# Mutational analysis of an antibody Fv against a 2Fe-2S domain protein

The target was a 2Fe-2S iron-sulfur cluster binding domain-containing protein from a Bdellovibrionales bacterium.

Target sequence: MRDKVWVGEATGEKQDCETLTAVINGEKTSIPYDGKSSVLEAFISKGVDAPYSCQSGSCMACLGKVTQGKVYMDELYILSEDNVKAGECLTCQSFPAAKEVVINYDEV

Starting Fv, with its heavy (HC) and light (LC) chains each numbered sequentially: VH: EVQLVESGGGLVQPGGSLRLSCAASGFTISDDGIHWVRQAPGKGLEWVGAINADDDKTNYADSVKGRFTISADTSKNTAYLQMNSLRAEDTAVYYCARDDADSAYNYLDYWGQGTLVTVSS VL: DIQMTQSPSSLSASVGDRVTITCRASQVVRTFLAWYQQKPGKAPKLLIYAASSLQSGVPSRFSGSGSGTDFTLTISSLQPEDFATYYCQQSVYARFTFGQGTKVEIK

Folding the sequences together gives this model.
């Protein structure tokens, strides 16, 4: 069993996500979560213009800060432990794990 | 030494098709991104699209989406640009360029020499 | 798509002059900004990546600065071989975009 990399709120149980919110250029956009997509895929599928490039964890274009709730990734990818401690995740490789998750793209 | 060599350019009529090749050496294309960038005569650079050969992810500029397809053959270390339904405004020098996956910033560090595509009656 | 607007579109300067080219993005691109030099009949050449990092083999008279939306390429002492067109390019949003270019002519 591989350990996941958890980013965001340290307490609380994993919960099925209902709502994802992106903060981009000072604007909040909330979408319902589909239960299976990465954070990035979910935003793109709903027309949220989130930043990304590689989609494979090899660049920092999709970097975002988890300011509410938590996400997990299968591994660190290009990130360091310092990124994770600062609440930062690669949204192309992240899956939401709280009822409400907020990703702030402006604080990275 | 990293090198990229484009080939397959030429004269084609409107509505026609061409396939460009981007042969890579000195690195493995499955480790990096390959981008196509074009430049119409006397004009600036225009990004066309990209492929990450490792996972089949592609992206295209709106001006070519649905008409152009980027692919890769990792056994030949070569990327391709299939151009269909060509229009006069597709006339340009077409470059391929490397996006080094070890960088975090997606810049294009090596470029080929370019191949000219002319779309004219 | 993100628009990248360069200023000026062209300039003439003397050898030894300090040259400044600006690039403005229509949205925040953080430091995902590169500068390229292109000489007539040649492929573009990477000069600056990550807004301010100098590519290997590029003379130290070239420098880049800025983050967010406003960026500058500076040539501290213009040389005859710097006659070229310069492009900025954002790489944080998947449909990469270039500025329209700045043509630098030596008087």
């Amino acid at each position: 069993m591989r350990d996941k990399v958890w980013v965001g709120e340290a307490t609380g149980e994993k919960q099925d996500c209902e709502t994802l919110t992106a903060v981009i250029n000072g604007e909040k956009t909330s979408i319902p979560y589909d239960g299976k997509s990465s954070v990035l895929e979910a935003f793109i599928s709903k027309g949220v213009d989130a930043p990304y490039s590689c989609q494979s964890g090899s660049c920092m274009a999709c970097l975002g800060k988890v300011t509410q709730g938590k996400v997990y990734m299968d591994e660190l990818y290009i990130l360091s432990e310092d990124n994770v401690k600062a609440g930062e995740c690669l949204t192309c490789q992240s899956f939401p794990a709280a009822k409400e998750v907020v990703i702030n793209y402006d604080e990275v | 030494e990293v090198q990229l060599v484009e080939s397959g350019g030429g004269l084609v009529q409107p509505g026609g098709s061409l396939r460009l090749s981007c042969a890579a050496s000195g690195f493995t294309i499955s480790d990096d991104g390959i981008h196509w960038v074009r430049q119409a005569p006397g004009k600036g650079l225009e990004w066309v699209g990209a492929i990450n050969a490792d996972d089949d992810k592609t992206n295209y500029a709106d001006s070519v989406k649905g008409r152009f397809t980027i692919s890769a053959d990792t056994s030949k270390n070569t990327a391709y640009l299939q151009m269909n339904s060509l229009r006069a405004e597709d006339t340009a020098v077409y470059y391929c360029a490397r996006d080094d996956a070890d960088s975090a910033y997606n810049y294009l560090d090596y470029w080929g020499q370019g191949t000219l595509v002319t779309v004219s009656s | 798509d993100i628009q990248m607007t360069q200023s000026p579109s062209s300039l003439s300067a003397s050898v030894g002059d300090r040259v400044t080219i600006t690039c403005r993005a229509s949205q925040v691109v953080r430091t995902f900004l590169a500068w390229y030099q292109q000489k007539p009949g040649k492929a573009p050449k990477l000069l600056i990546y990550a807004a301010s990092s100098l590519q290997s083999g590029v003379p130290s008279r070239f420098s880049g600065s800025g983050s967010g939306t406003d960026f500058t390429l500076t040539i501290s002492s213009l040389q005859p071989e710097d006659f070229a067109t310069y492009y900025c390019q954002q790489s944080v949003y998947a449909r990469f975009t270039f500025g329209q270019g700045t043509k630098v002519e030596i008087k």

All structures and outcomes described here were predicted by computation, and none was tested experimentally.

## The heavy-chain loops beside target residues 52 to 59

The first mutant, HC N59M, scored below the starting design. HC N59, in CDR-H2, had only grazed target Y52, S53 and Q55, and with methionine in its place the complex could not be modelled with confidence. The neighboring target residues all offer polar groups, so exchanging an amide for a longer, nonpolar side chain may have been a poor match. The starting design remained the current lead.

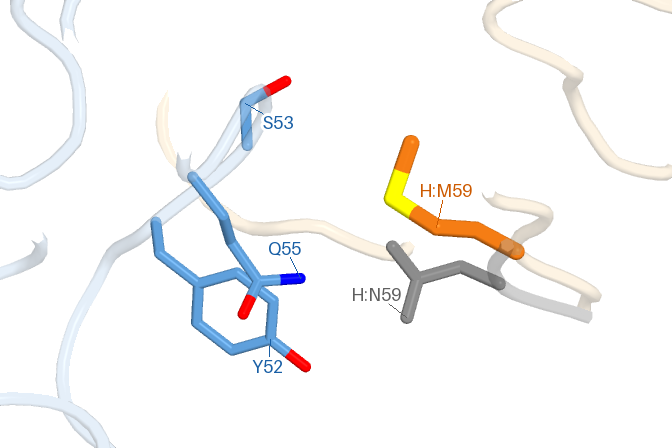
HC N59M is shown near target Y52, S53 and Q55, with the old side chain in gray, the new one in orange and target residues in blue. Here and below, any dashes link polar atoms that lie close in one sampled model; only those that persist from model to model count as bonds in the text.

The CDR-H3 double mutant HC A101V with HC N106R was strongly disfavored by the calculation. HC A101 had made only marginal contact with target S58, whereas HC N106 had hydrogen-bonded to target S53 and rested against C59. No reliable binding mode emerged for the mutant. A long, charged arginine could plausibly have disrupted the site occupied by the compact asparagine, but its effect could not be separated from that of the valine.

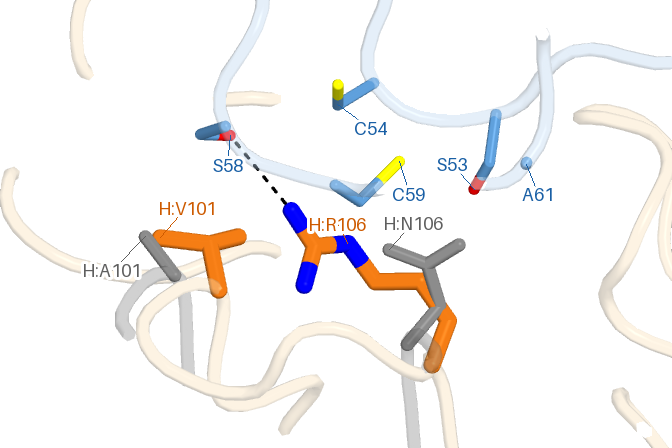
HC N106R and HC A101V are shown with target S53, C54, S58, C59 and A61.

## The light-chain surface facing target S53, M60 and A61

With LC F96L, predicted affinity decreased sharply. The phenylalanine, in CDR-L3, had lain against target S53, and the leucine mutant had no well-defined placement on the target. Leucine preserves hydrophobicity but is smaller and lacks a flat ring, which suggested that the size or shape of this side chain mattered.

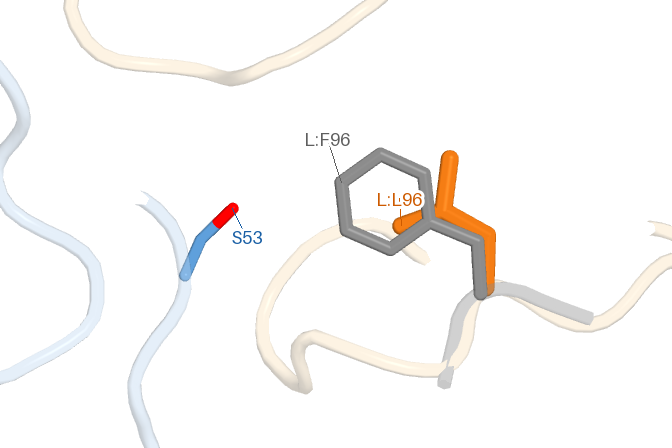
LC F96L is shown beside target S53.

The combination of LC R30W and LC S91A scored far below the current lead. LC R30, in CDR-L1, had donated hydrogen bonds to the backbone of target M60 and A61 while lying against V108. LC S91, in CDR-L3, had been at the limit of contact with target S53 and A61. The mutant complex was too uncertain to interpret. Tryptophan could hardly reproduce the reach and multiple donors of arginine, although either mutation might have contributed to the decline.

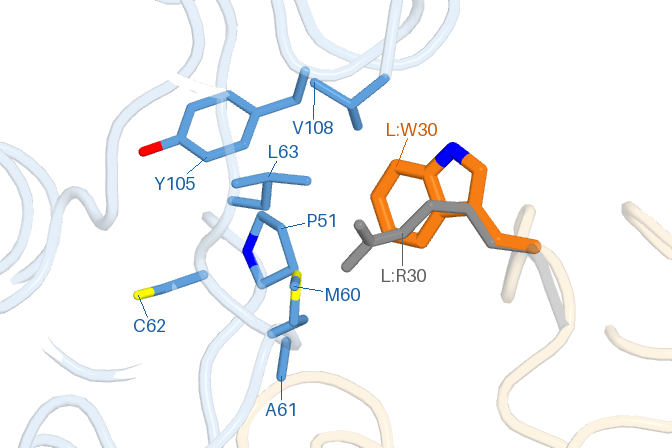
LC R30W, with the mutant superimposed on the earlier design's pose, is shown among target P51, M60, A61, C62, L63, Y105 and V108.

Pairing LC F32H with LC F96V also produced a large decrease in predicted affinity, and the position of the Fv was again uncertain. LC F32, in CDR-L1, had covered target M60 and A61, a nonpolar patch that would be expected to suit histidine less well. Valine removed the ring that had met target S53. Since leucine at LC 96 had been very unfavorable by itself, this mutant revealed little about the histidine.

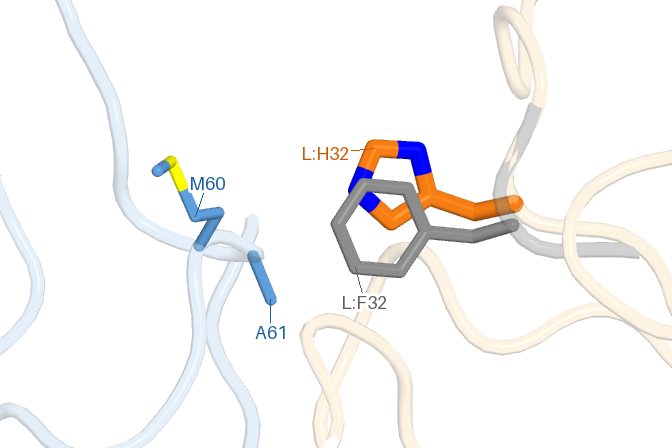
LC F32H is shown with target M60 and A61, with the mutant superimposed on the earlier design's pose.

## CDR-H1 and CDR-H2 along target residues 52 to 58

HC G33R was favored by the calculation. The glycine in CDR-H1 had made no consistent contact, whereas arginine reached across to lie against target C54 and hydrogen-bond to S58. A hydrogen bond between HC N52 and target S56 disappeared, but the new contacts apparently outweighed it. The long, flexible side chain and its polar tip seemed well suited to this serine-rich loop. HC G33R was carried forward in the current lead.

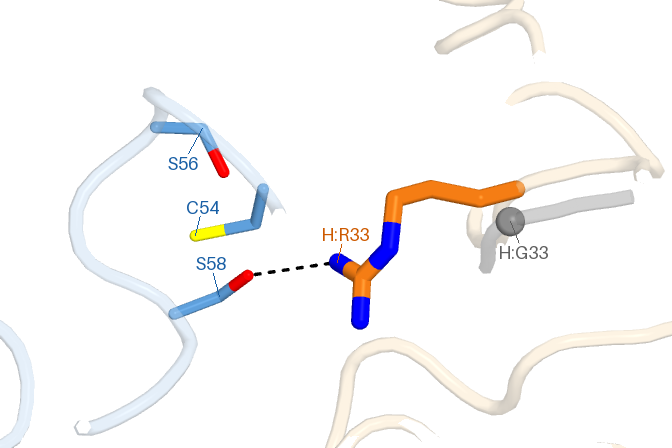
HC G33R is shown with target C54, S56 and S58.

On this background, HC N59Y scored far below the current lead. HC N59 had by then acquired a hydrogen bond to target Y52, and replacing it with tyrosine left the complex without a dependable model. Tyrosine can also form hydrogen bonds, but its rigid ring holds the hydroxyl much farther from the backbone and may have been too bulky here.

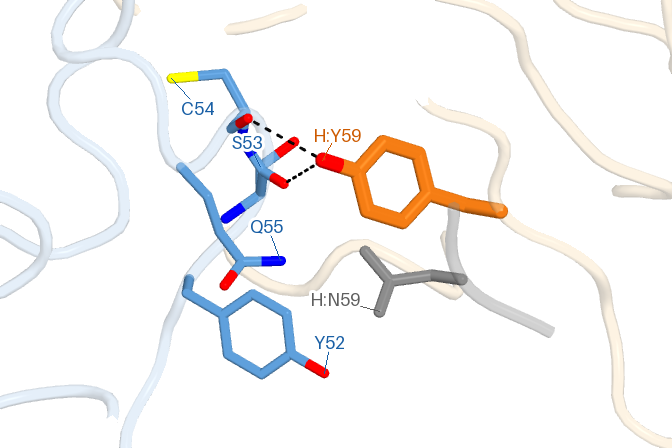
HC N59Y is shown with target Y52, S53, C54 and Q55.

The more conservative HC N59Q left predicted affinity essentially unchanged. Glutamine exchanged the hydrogen bond to target Y52 for one to the backbone of S53. Together with the methionine and tyrosine mutants, this suggested that the position preferred an amide and allowed some latitude in its length and partner. The current lead kept asparagine.

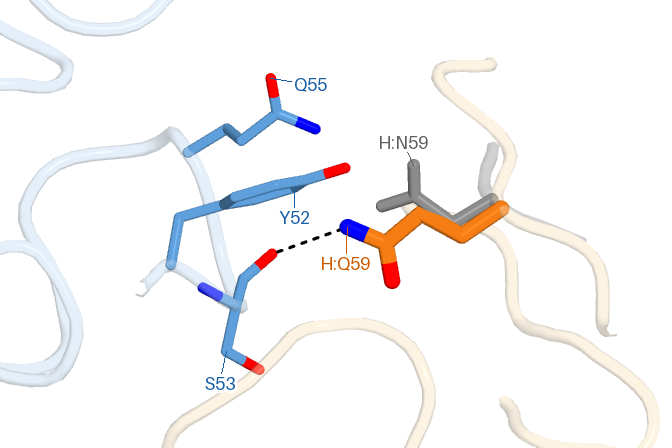
HC N59Q is shown with target Y52, S53 and Q55.

## CDR-L3 and CDR-H3 around target S53

LC S91A, this time made alone, scored below the current lead. Alanine, like serine, only brushed target S53 and A61, so the direct contacts did not explain the result. Elsewhere, HC N52 and HC D55 gained hydrogen bonds to target S56, while HC N59 lost its bond to Y52. The serine hydroxyl may have helped to position the surrounding loops.

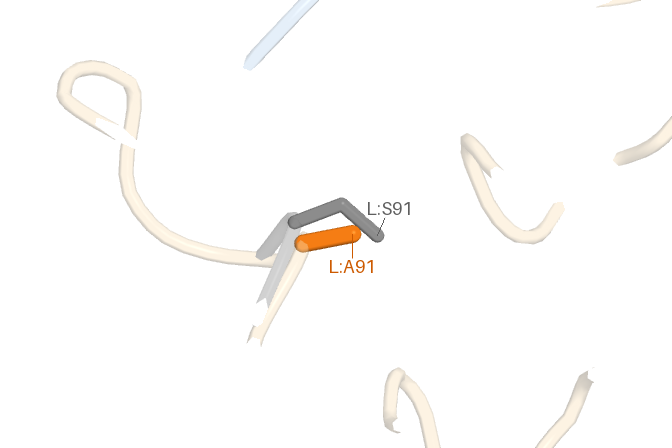
The LC S91A mutation is shown in close-up, with no target residue near enough to be drawn.

LC S91Y was heavily disfavored by the calculation. Where serine had sat just at the margin of target S53 and A61, tyrosine gave no trustworthy arrangement of the complex. A hydroxyl on a large ring evidently did not substitute for that of serine. Both mutants were consistent with a need for a small polar residue, and serine was retained.

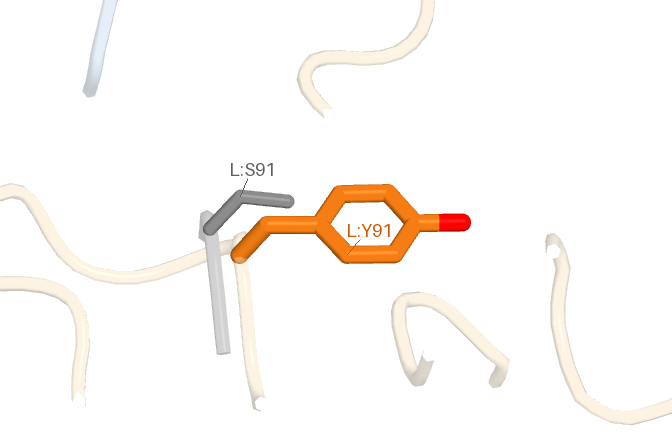
The LC S91Y mutation is shown in close-up, with no target residue within drawing range.

LC F96W increased predicted affinity substantially. In the current lead, the phenylalanine had been making only slight contact with target S53, whereas tryptophan formed a hydrogen bond to it. Hydrogen bonds from HC N52 and HC D55 to target S56 also appeared. The indole retains the aromatic surface that leucine and valine lacked and adds an NH donor, a plausible advantage opposite a serine. This mutant, carrying HC G33R and LC F96W, became the current lead.

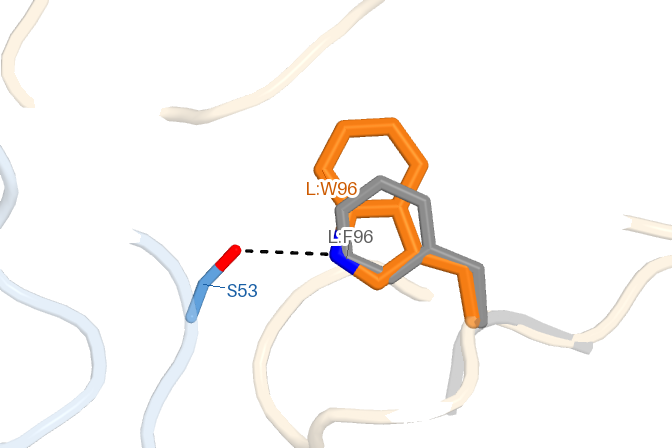
LC F96W is shown beside target S53.

Lengthening a CDR-H3 side chain through HC N106Q caused a steep decrease in predicted affinity. Glutamine kept both the hydrogen bond to target S53 and the contact with C59, so the interactions themselves gave no explanation. One possibility was that the extra methylene could be accommodated only with strain.

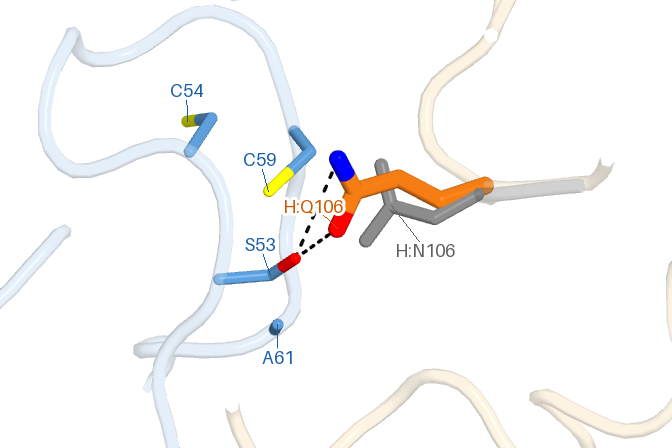
HC N106Q is shown with target S53, C54, C59 and A61.

HC N106G also scored below the current lead, though by less than the glutamine mutant. Glycine lost the interactions with target S53 and C59 and made no lasting contact of its own. Removing the side chain thus appeared less costly than extending it. This pattern, which was also compatible with the earlier arginine double mutant, pointed to a confined site that asparagine filled well.

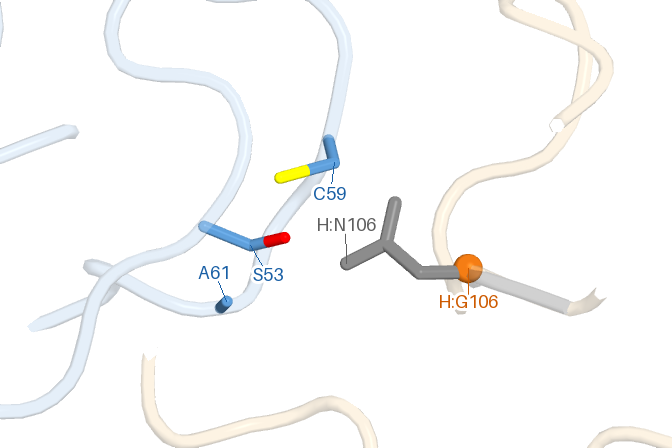
HC N106G is shown with target S53, C59 and A61.

## The contacts around target P51, Y52 and Q55

The CDR-L3 double mutant LC V92M with LC A94M scored above the current lead. Both positions kept their main-chain hydrogen bonds with the backbone of target Y52. LC M92 lay against target P51, whereas valine had contacted A61, and LC M94 rested on Y52 as alanine had. Flexible, nonpolar methionines may have fitted the proline and tyrosine rings better, although neither mutation was tested alone.

The surrounding hydrogen bonds also shifted. HC N59 gained one to target Q55, and the backbone of LC S91 gained one to target S53. Those from HC N52 and HC D55 to target S56 were lost, as was one from HC K57 to the backbone of target Q55. Both methionines were carried forward in the current lead.

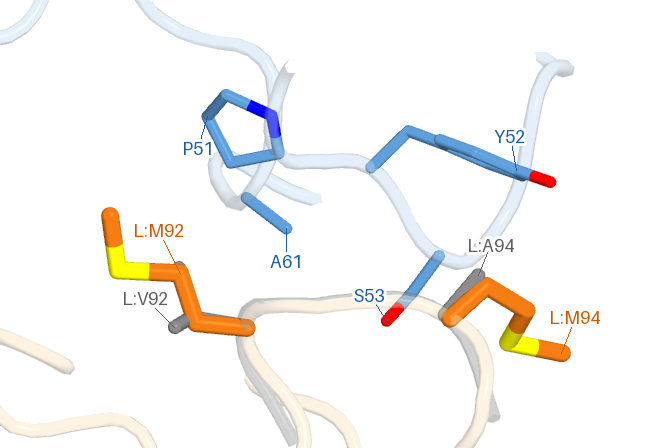
LC V92M and LC A94M are shown with target P51, Y52, S53 and A61.

When HC K57G was combined with LC M94S, predicted affinity decreased. The lysine in CDR-H2 had lain against target Q55, a contact that glycine could not maintain. LC S94 preserved both the backbone pairing and the contact with target Y52, though with a smaller, more polar side chain. HC N59 also lost its hydrogen bonds to target Y52 and Q55. Support for this stretch of the target seemed to have weakened, but the effect could not be assigned to one mutation.

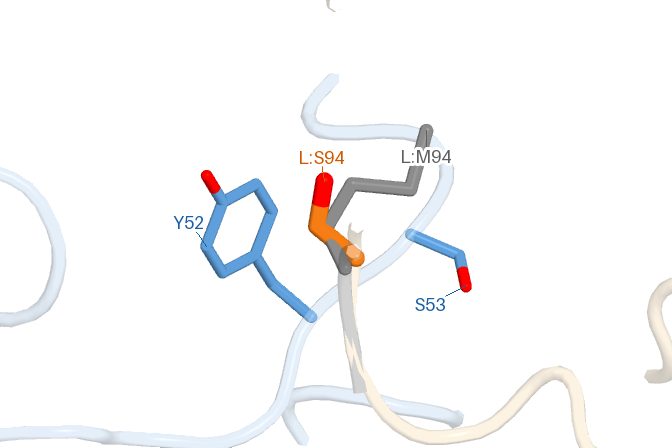
LC M94S is shown with target Y52 and S53.

## CDR-L1 and CDR-H3 at target residues 58 to 61

LC R30L was strongly disfavored by the calculation. Leucine made no persistent contact with the target, giving up the hydrogen bonds to the backbone of M60 and A61 as well as the contact with V108. Although these target residues have nonpolar side chains, their backbone carbonyls call for donors. As this mutation was made alone, it supported the inference that arginine's reach and hydrogen bonding mattered, in agreement with the tryptophan double mutant.

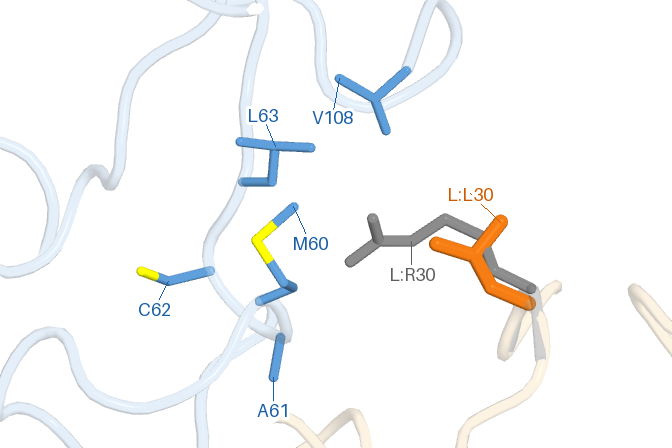
LC R30L is shown with target M60, A61, C62, L63 and V108.

HC S103Y scored about level with the current lead. Serine and tyrosine alike only skirted target S58 and C59. This CDR-H3 position apparently had room for a ring but gave it nothing useful to contact, and the mutation was not kept.

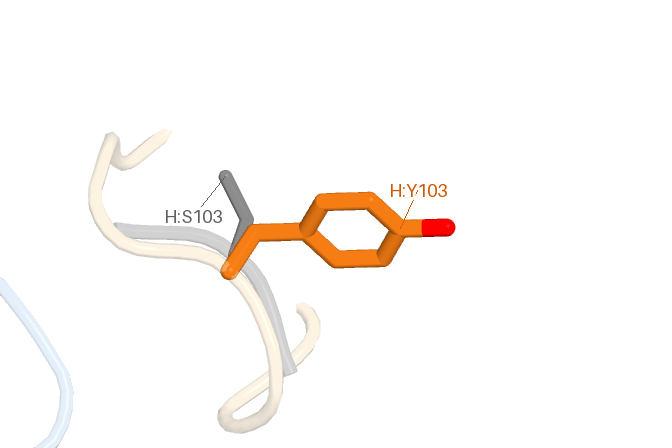
The HC S103Y mutation is shown in close-up, with no target residue close enough to appear.

With LC F32G, predicted affinity decreased. The phenyl ring had covered target M60 and A61, and glycine left no stable contact in its place. The loss of nonpolar packing was the simplest explanation, although greater flexibility in CDR-L1 could also have contributed.

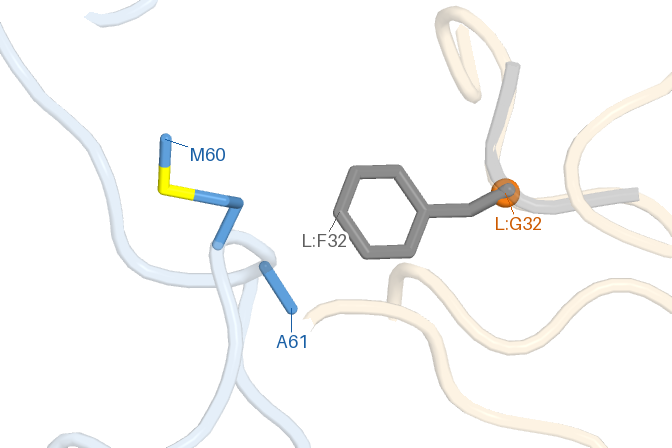
LC F32G is shown with target M60 and A61.

## The resulting interface and the preferences of the target

The best design overall carried HC G33R, LC V92M, LC A94M and LC F96W. It scored far above the starting Fv, and its interface was predicted with confidence.

Final sequence: VH: EVQLVESGGGLVQPGGSLRLSCAASGFTISDDRIHWVRQAPGKGLEWVGAINADDDKTNYADSVKGRFTISADTSKNTAYLQMNSLRAEDTAVYYCARDDADSAYNYLDYWGQGTLVTVSS VL: DIQMTQSPSSLSASVGDRVTITCRASQVVRTFLAWYQQKPGKAPKLLIYAASSLQSGVPSRFSGSGSGTDFTLTISSLQPEDFATYYCQQSMYMRWTFGQGTKVEIK

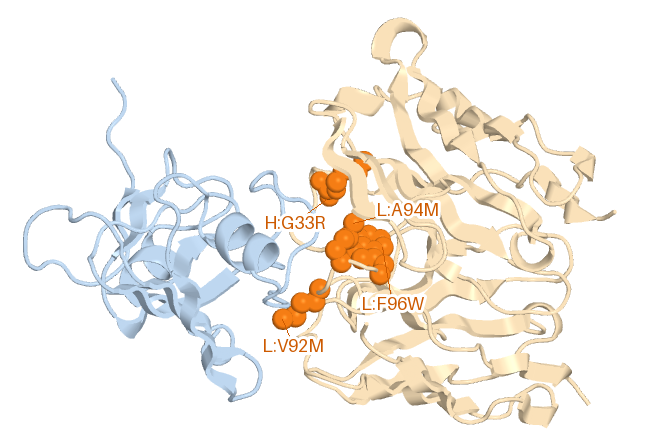
The whole final complex is shown with the target in pale blue, the Fv in pale orange and the side chains that differ from the starting design as orange spheres.

The modelled interface centered on the target loop from A50 to A61, which was held partly through its backbone. LC M92 and LC M94 paired with the main chain of target Y52, and HC A104 with that of M60. LC S91 used its own backbone to bond to target S53, and HC N52 bonded to the backbone of target C54. At the periphery, LC Y93 covered target A50 and P51, and LC Q27 hydrogen-bonded to target N25.

Along the polar parts of this loop, the predictions favored hydrogen-bonding side chains of appropriate reach. These were arginine at HC 33 for target C54 and S58, tryptophan at LC 96 for target S53, and arginine at LC 30 for the backbone of target M60 and A61. They also favored an amide at HC 59, near target Y52 and Q55, and a small serine at LC 91. At HC 106 they preferred asparagine, which in the final model fitted against target S53 and C59 without a steady hydrogen bond. For the nonpolar surfaces, they favored phenylalanine at LC 32 over target M60 and A61, and the methionines at LC 92 and LC 94, as a pair, against target P51 and Y52.

The predictions argued against leucine at LC 30 or LC 96, methionine or tyrosine at HC 59, alanine or tyrosine at LC 91, and glycine at LC 32. They also disfavored either lengthening or removing the side chain at HC 106, and added bulk at HC 103 brought no computed benefit. Overall, they favored preserving the backbone pairing and supplying donors that could reach the target loop without crowding it.